# Swapping residues in an antibody against a glutaredoxin domain

The target is a glutaredoxin domain-containing protein from Pentapetalae.

Target sequence (residues written without a prefix): MDRVAKLASQKAVVIFSKSSCCMCHAIKRLFYEQGVSPAIYELDEDARGKEMEWALTRLGCKPPVPAVFIGGKFVGSANTILTLQLNGSLKNLLKNAGAIWL

Starting antibody Fv (H: heavy, L: light, each numbered sequentially): VH: QVQLLESGGKLVKPGGSLRLSCAASGFTFSNYSMIWIRQAPGKGLEWISYIGGLENNTIYADSLMGRFTISRDNAKNSLYLQMNSLRTEDTAVYYCAREELFIDSSGHWFVELDHWGQGTLVTVSS VL: DIVMTQSPLSLPVTPGEPASISCRSSQSLEISDFGYYLEWYLQKPGQSPQLLIYLASNRFSGVPDRFSGSGSGTDFTLKISRVEAEDAGVYYCMQVYELPDTFGGGTKVEIK

Here is the predicted structure of the unmutated complex.
Amino acid sequence: MDRVAKLASQKAVVIFSKSSCCMCHAIKRLFYEQGVSPAIYELDEDARGKEMEWALTRLGCKPPVPAVFIGGKFVGSANTILTLQLNGSLKNLLKNAGAIWL
Amino acid sequence: QVQLLESGGKLVKPGGSLRLSCAASGFTFSNYSMIWIRQAPGKGLEWISYIGGLENNTIYADSLMGRFTISRDNAKNSLYLQMNSLRTEDTAVYYCAREELFIDSSGHWFVELDHWGQGTLVTVSS
Amino acid sequence: DIVMTQSPLSLPVTPGEPASISCRSSQSLEISDFGYYLEWYLQKPGQSPQLLIYLASNRFSGVPDRFSGSGSGTDFTLKISRVEAEDAGVYYCMQVYELPDTFGGGTKVEIK
Repeated sequence: MDRVAKLASQKAVVIFSKSSCCMCHAIKRLFYEQGVSPAIYELDEDARGKEMEWALTRLGCKPPVPAVFIGGKFVGSANTILTLQLNGSLKNLLKNAGAIWL
Repeated sequence: QVQLLESGGKLVKPGGSLRLSCAASGFTFSNYSMIWIRQAPGKGLEWISYIGGLENNTIYADSLMGRFTISRDNAKNSLYLQMNSLRTEDTAVYYCAREELFIDSSGHWFVELDHWGQGTLVTVSS
Repeated sequence: DIVMTQSPLSLPVTPGEPASISCRSSQSLEISDFGYYLEWYLQKPGQSPQLLIYLASNRFSGVPDRFSGSGSGTDFTLKISRVEAEDAGVYYCMQVYELPDTFGGGTKVEIK
């Protein structure tokens, strides 16, 4: 919990990702289109990436990437983020975390 | 301080259904993965199912696929196990347990089942 | 599911003597070169299981030095160098490498 929580608190939006993952790319683009610049941690380029992927799985993230944290709180993987975008709730989470101003 | 209390265990006939509950207190329930584990009389521990803090992330032991459903209600601090098509081999004490994720001084992750309930007895017999 | 095979099933031990418990997995429990995701638990009579060893060889906080874990790949061992009366109970290995997790069948340690 400690390392993932520390990294997840670095910015208003943090994404654990793999550079080889198509859904990870789509989720990053979604945030960039909202005017948000998330901190990105690419697990397939990190020496400890497999251990962090194991930890994300134990936190309940399925699939383990993309794993999205907003305001230091785990929000979900791709399907959750897309659902929040479609129902309008994502904007409120971003606003509450100070990632956007409106 | 952390408390887990199972309830709902009773005698049921083969083919019947039963729902077990686990009431949690003393911690922020939604932050923790929860696990059901059972122990048949005179036998060892058997891992049954897992639910992450996200209510849709569930995993089951293969031997029980399709008959049991784990769920949680974070507003009520409650964990559930719906058991259907019960068989005599399902007779056991059923425990709920909390999974805590740790990092050691060398920076390596591990898990602990750090708190267990007292268990609730399910007996499946004609 | 990963099958965990534990032996012996029962282990009567004289106080002060060593004990050794074996656990085998149906596949490797290694995640890269960071360790083996195998844990040892002790369930004392009337109590919930408590963690002794994590990552195959690391003692959990507060666990006495007489407990040690070893092994690699698929073969793991828990050793108690000098068994004490309070060590009686059922010992379980448990893989946490992948969900669903699985326990070994248990080893009942009895003090003679």

All structures and binding outcomes here come from computation rather than measurement.

## Step 1: H:T58I/H:L101G/L:D101E

Problem: How does this variant compare with the starting design in predicted affinity?

Solution: It falls far short. Originally, H:L101 rests against W54, A55 and L59, L:D101 forms a salt bridge with R58, and H:T58 makes no lasting contact. The variant has no reliable pose, so damage to this grip on the target helix is only an inference.

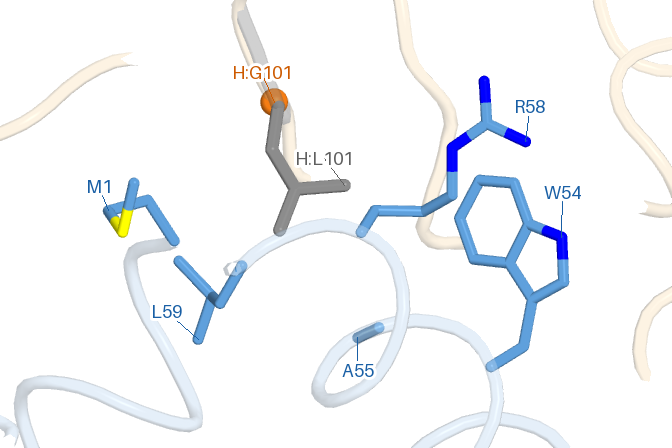
H:L101G overlaid on the earlier pose near W54, A55 and L59, with the old side chain gray, the new orange and the target blue. Only one of the repeated predictions is pictured each time, with dashes for its possible hydrogen bonds; the text goes by what most predictions agree on, which may be fewer bonds.

## Step 2: H:I103E

Problem: What happens to binding if we go with H:I103E?

Solution: It is predicted to improve, and the swap is kept. Glutamate retains the contact with D2 and adds a hydrogen bond to the R3 backbone, which isoleucine's side chain cannot make. Elsewhere, H:L54 and H:E55 gain backbone hydrogen bonds with L59 and G60, respectively.

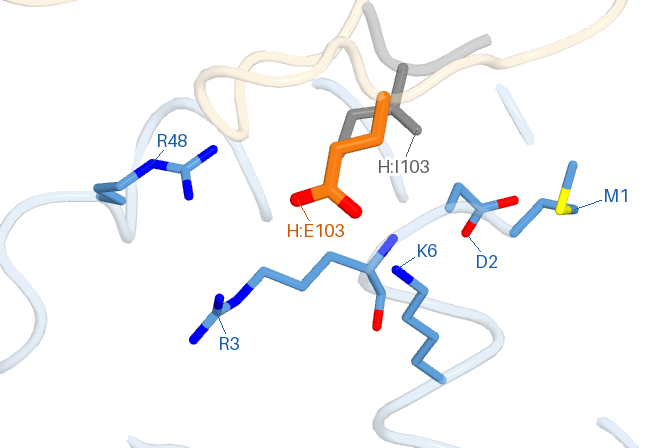
H:I103E beside D2, R3 and K6.

## Step 3: H:L101V/L:F34L/L:D101N

Problem: Is binding better after these swaps, or not?

Solution: No, it is predicted to be much worse. The pose changes, and the shorter H:V101 reaches W54 but loses A55 and L59. Neutral L:N101 gives up the R58 salt bridge, while L:L34 trades E51 for K50 and W54.

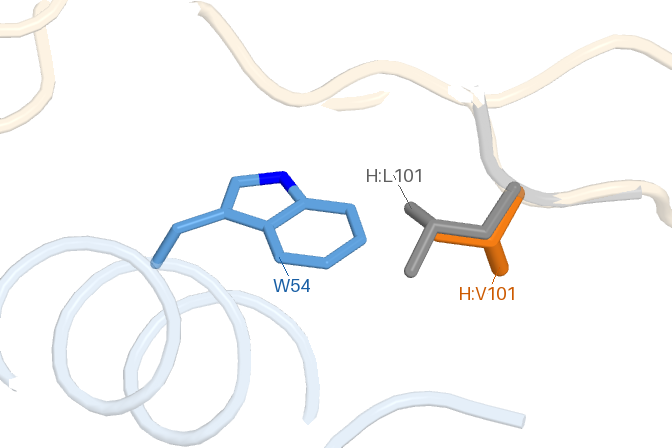
H:L101V beside W54, with the old binder overlaid on the new pose.

## Step 4: H:E55T/H:N57E/L:I31L

Problem: Suppose someone makes these swaps. Would that be an upgrade?

Solution: No, a predicted downgrade. H:T55 still contacts G60 and F74 but lacks glutamate's hydrogen bond to the K62 backbone, and H:L54 loses G60. H:E57 and L:L31 keep their partners, which tentatively points to the changes around H:55.

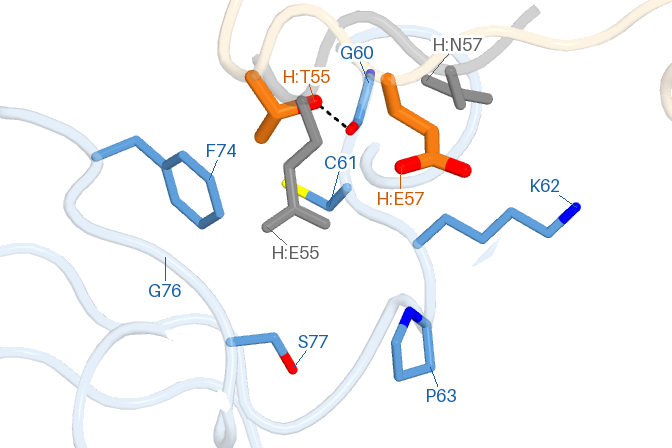
H:E55T/H:N57E near G60, K62 and F74.

## Step 5: H:N56S/H:V111T/L:Y37W

Problem: Does this combination cost us any binding?

Solution: Yes, the predicted loss is large. H:T111 and L:W37 keep their partners, though one adds polarity and the other bulk beside W54. H:S56 loses a faint touch on G60, and the backbone bonds to L59 and G60 disappear. No single swap can be blamed.

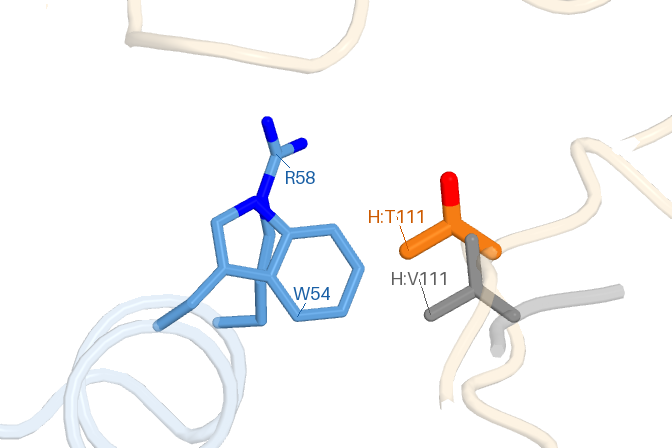
H:V111T beside W54 and R58.

## Step 6: H:E55N/H:G107W/H:W109Y

Problem: How does this variant's affinity compare with the best design so far?

Solution: The predictions match closely, and the swaps are not kept. H:Y109 loses M52 but hydrogen-bonds to D2 and the backbones of R3 and V4. H:N55 loses K62 and F74, while H:E103 gains a salt bridge with R48. H:W107 still meets R48 through its backbone. Gains and losses may cancel.

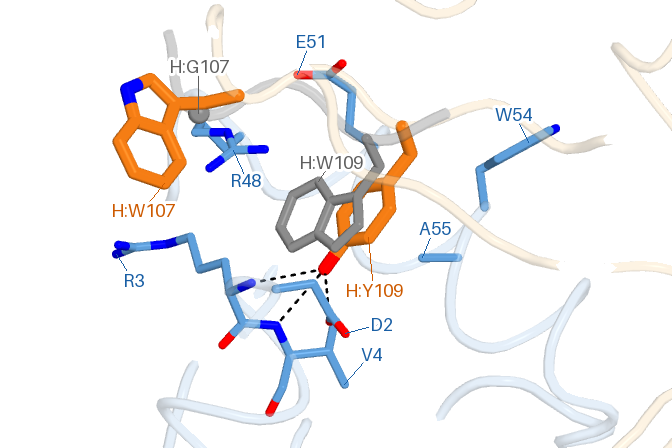
H:W109Y/H:G107W near D2, R48, E51 and W54.

## Step 7: H:E103R/L:I31Q/L:V96I

Problem: What happens to binding with these swaps?

Solution: Predicted binding gets much weaker. H:R103 loses the bond to the R3 backbone and brings positive charge near R3 and R48, making repulsion a likely contributor. L:Q31 only grazes K50 and W54, and L:I96 lacks the backbone bond to R58.

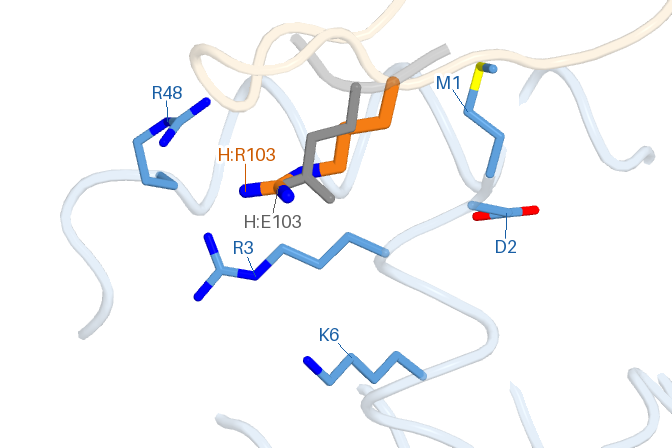
H:E103R near R3, K6 and R48.

## Step 8: H:G52S/L:Y37F/L:D101N

Problem: Is binding better after this set, or not?

Solution: No, it is far worse in the prediction. In the altered pose, L:F37 still meets W54, but H:S52 has no stable contact and L:N101 merely brushes R58. As in step 3, removing this negative charge accompanies a lost salt bridge and a different pose.

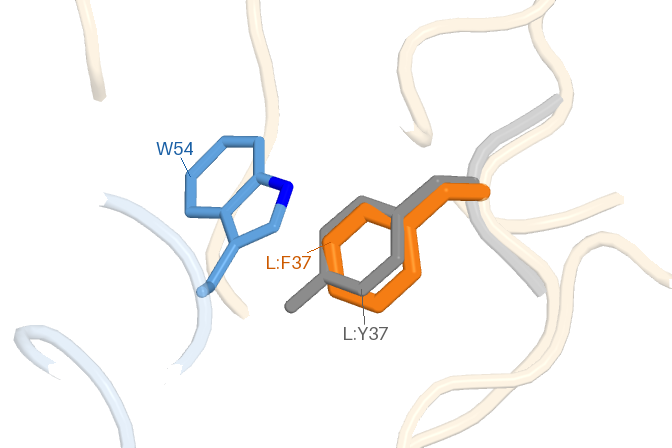
L:Y37F beside W54, with the old binder overlaid on the new pose.

## Step 9: H:H108D/H:W109F/L:Y37L

Problem: Would swapping these in be an upgrade?

Solution: No, a computed downgrade. H:D108 loses histidine's hydrogen bond to E51, plausibly because two acids pair poorly. The pose shifts, and H:F109 touches only E51, where tryptophan also covers R3, V4, M52, W54 and A55. L:L37 stays against W54.

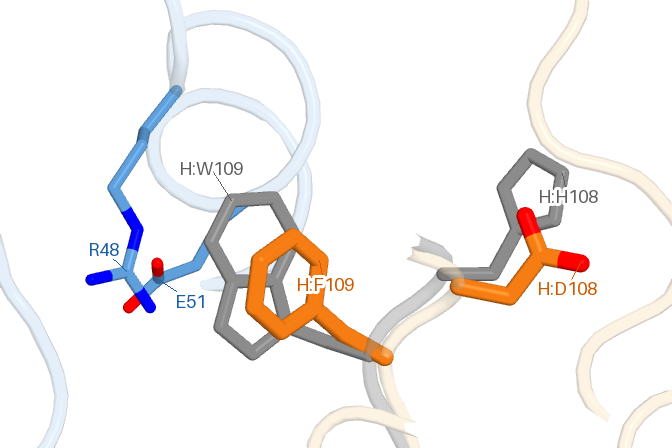
H:W109F/H:H108D near R48 and E51, with the old binder overlaid on the new pose.

## Step 10: H:N57E/H:W109I/H:V111A

Problem: Do these swaps cost us anything?

Solution: No, predicted binding gains, and all three carry forward. H:E57 forms a salt bridge with K62, unlike in step 4. H:I109 covers E51, M52, W54 and A55 with less bulk and reaches D2. H:A111 releases R58 while H:L101 picks it up, suggesting that smaller side chains let the loop repack.

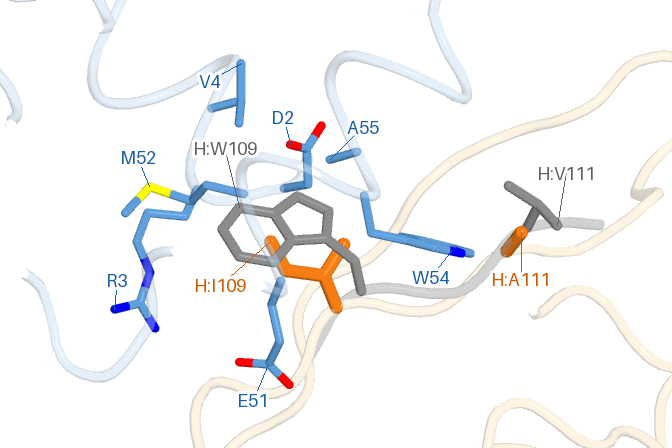
H:W109I/H:V111A near E51, M52, W54 and A55.

## Step 11: H:S33F/H:L54G/H:L101S

Problem: How does this variant measure up to the best design so far?

Solution: Its expected affinity falls far short. Small, polar H:S101 abandons W54, A55, R58 and L59, and H:G54 has no side chain to reach F74. H:F33 cannot make serine's hydrogen bond to the R58 backbone, and H:Y50 also loses its bonds to the target backbone.

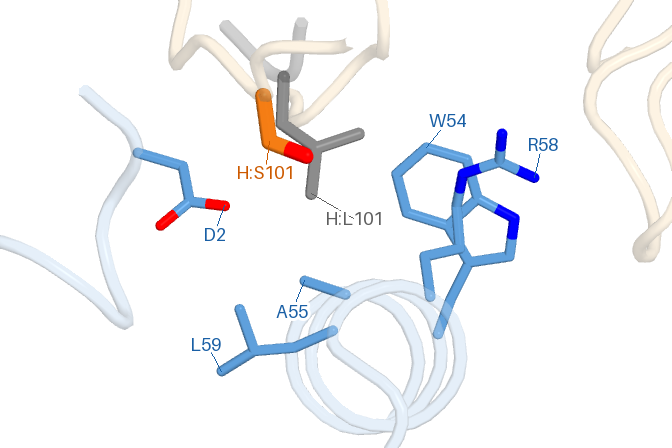
H:L101S near D2, W54, A55 and L59.

## Step 12: H:S33E/H:E103Y/H:I109N

Problem: What happens if we go with this combination?

Solution: Modelled binding weakens sharply. H:Y103 forfeits the salt bridges that glutamate by now makes with R3 and K6. Polar H:N109 retains only W54 from isoleucine's broad patch, and H:E33 loses the hydrogen bond to the R58 backbone.

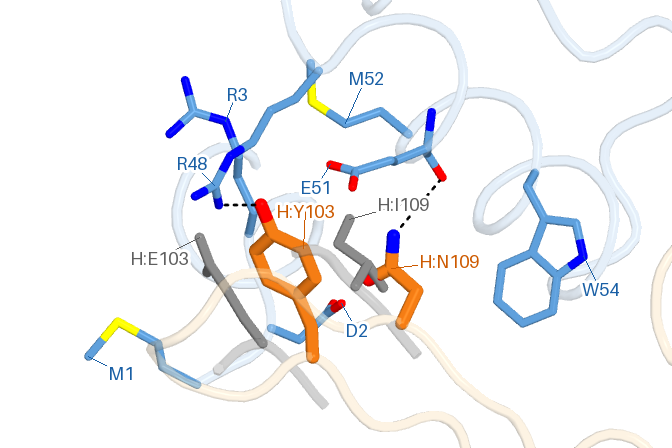
H:I109N/H:E103Y near D2, R3 and W54.

## Step 13: H:G53D/H:F110W/L:F34L

Problem: Is binding better with these swaps, or not?

Solution: No, it is predicted to be far worse. Beforehand, H:G53 and H:F110 only skim L59 and W54, respectively, while L:F34 lies against A47, R48 and E51. No dependable pose emerges, so contacts cannot settle the cause.

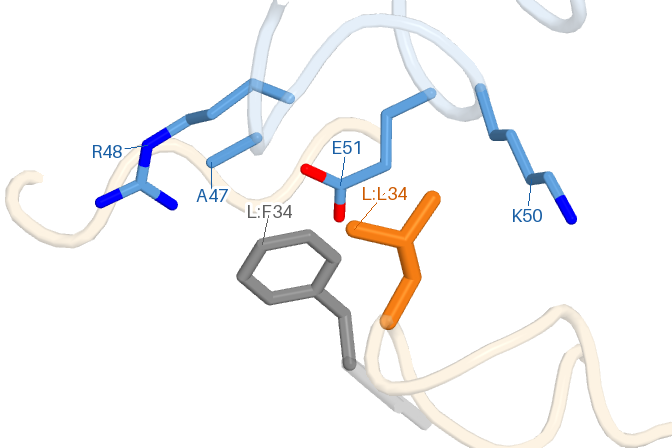
L:F34L overlaid on the earlier pose near A47, R48 and E51.

## Step 14: H:S106G

Problem: Suppose someone swaps in H:S106G. Is that an upgrade?

Solution: No, the prediction is a wash, and serine stays. The hydrogen bond to R48 uses the binder's backbone and survives with glycine, so the side chain appears dispensable.

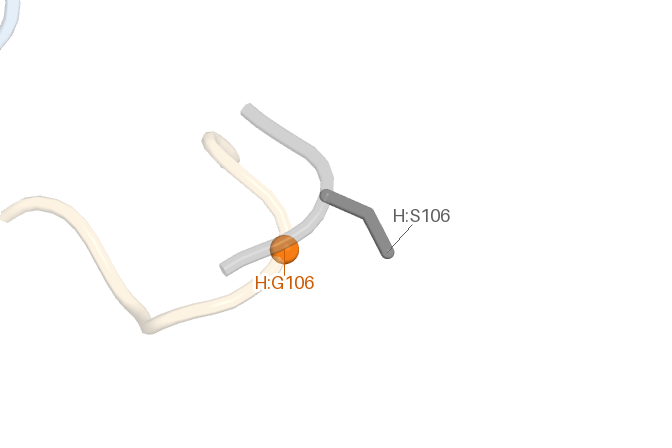
Close-up of H:S106G.

## Step 15: H:G53L/L:V96I/L:L99F

Problem: Does this set cost us any binding?

Solution: No, computed binding improves, and all three are kept. H:L53 settles against L59 and F74 and forms a backbone hydrogen bond with L59. L:F99 reaches T57 as well as R58, while L:I96 preserves valine's contacts. Added nonpolar packing probably helps, though no swap is tested alone.

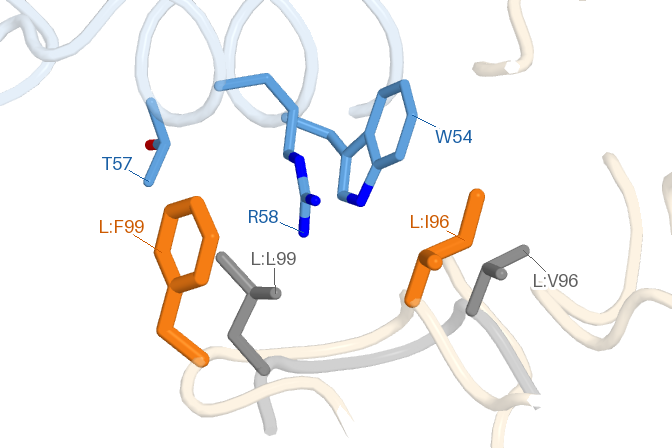
L:V96I/L:L99F beside W54, T57 and R58.

## Step 16: L:Y37F

Problem: How does L:Y37F compare with the best design so far?

Solution: It is a close match in predicted affinity, and tyrosine stays. Either ring rests against W54, suggesting that the hydroxyl adds little. A new contact between L:S32 and K50 brings no clear benefit.

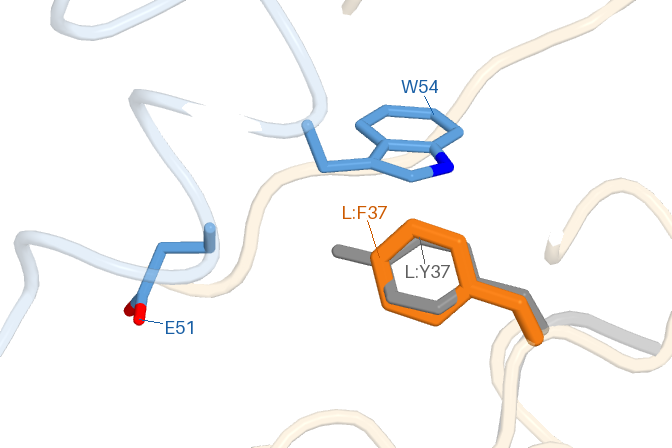
L:Y37F near E51 and W54.

## What the predictions favor

The best design combines H:G53L/H:N57E/H:I103E/H:W109I/H:V111A/L:V96I/L:L99F. Its interface is confidently modelled, and it is predicted to bind far better than the start.

Final sequence: VH: QVQLLESGGKLVKPGGSLRLSCAASGFTFSNYSMIWIRQAPGKGLEWISYIGLLENETIYADSLMGRFTISRDNAKNSLYLQMNSLRTEDTAVYYCAREELFEDSSGHIFAELDHWGQGTLVTVSS VL: DIVMTQSPLSLPVTPGEPASISCRSSQSLEISDFGYYLEWYLQKPGQSPQLLIYLASNRFSGVPDRFSGSGSGTDFTLKISRVEAEDAGVYYCMQIYEFPDTFGGGTKVEIK

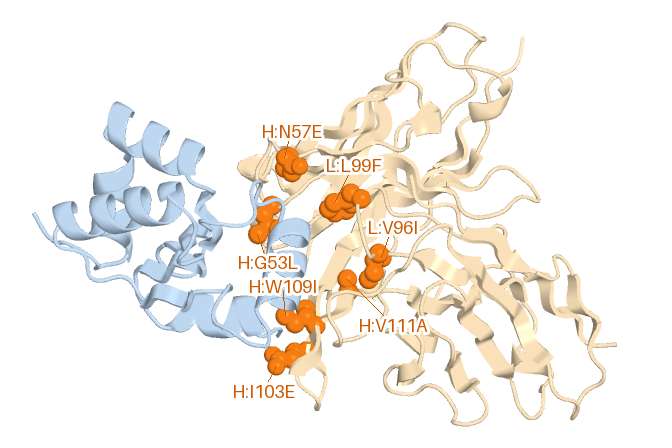
The final complex, with the target pale blue, the binder pale orange and changed side chains as orange spheres.

The predictions favor a nonpolar surround for W54, supplied by H:L101, H:I109, L:I31, L:I96 and tyrosine or phenylalanine at L:37. R58 is best served by the acids H:E99 and L:D101, with H:S33 and H:Y50 hydrogen-bonding to its backbone.

Around that core, they favor glutamate at H:103 near R3 and K6, the only gain traced to a single swap. Leucines at H:53 and H:54 cover the L59 and F74 patch, phenylalanine at L:99 reaches T57, and H:H108 partners E51. Glutamate at H:57 can pair with K62, though that salt bridge is absent from the final model.

They argue against shrinking H:L101, neutralizing L:D101, enlarging H:S33 or placing positive charge at H:103. Each of those warnings is an inference from swaps made in combination.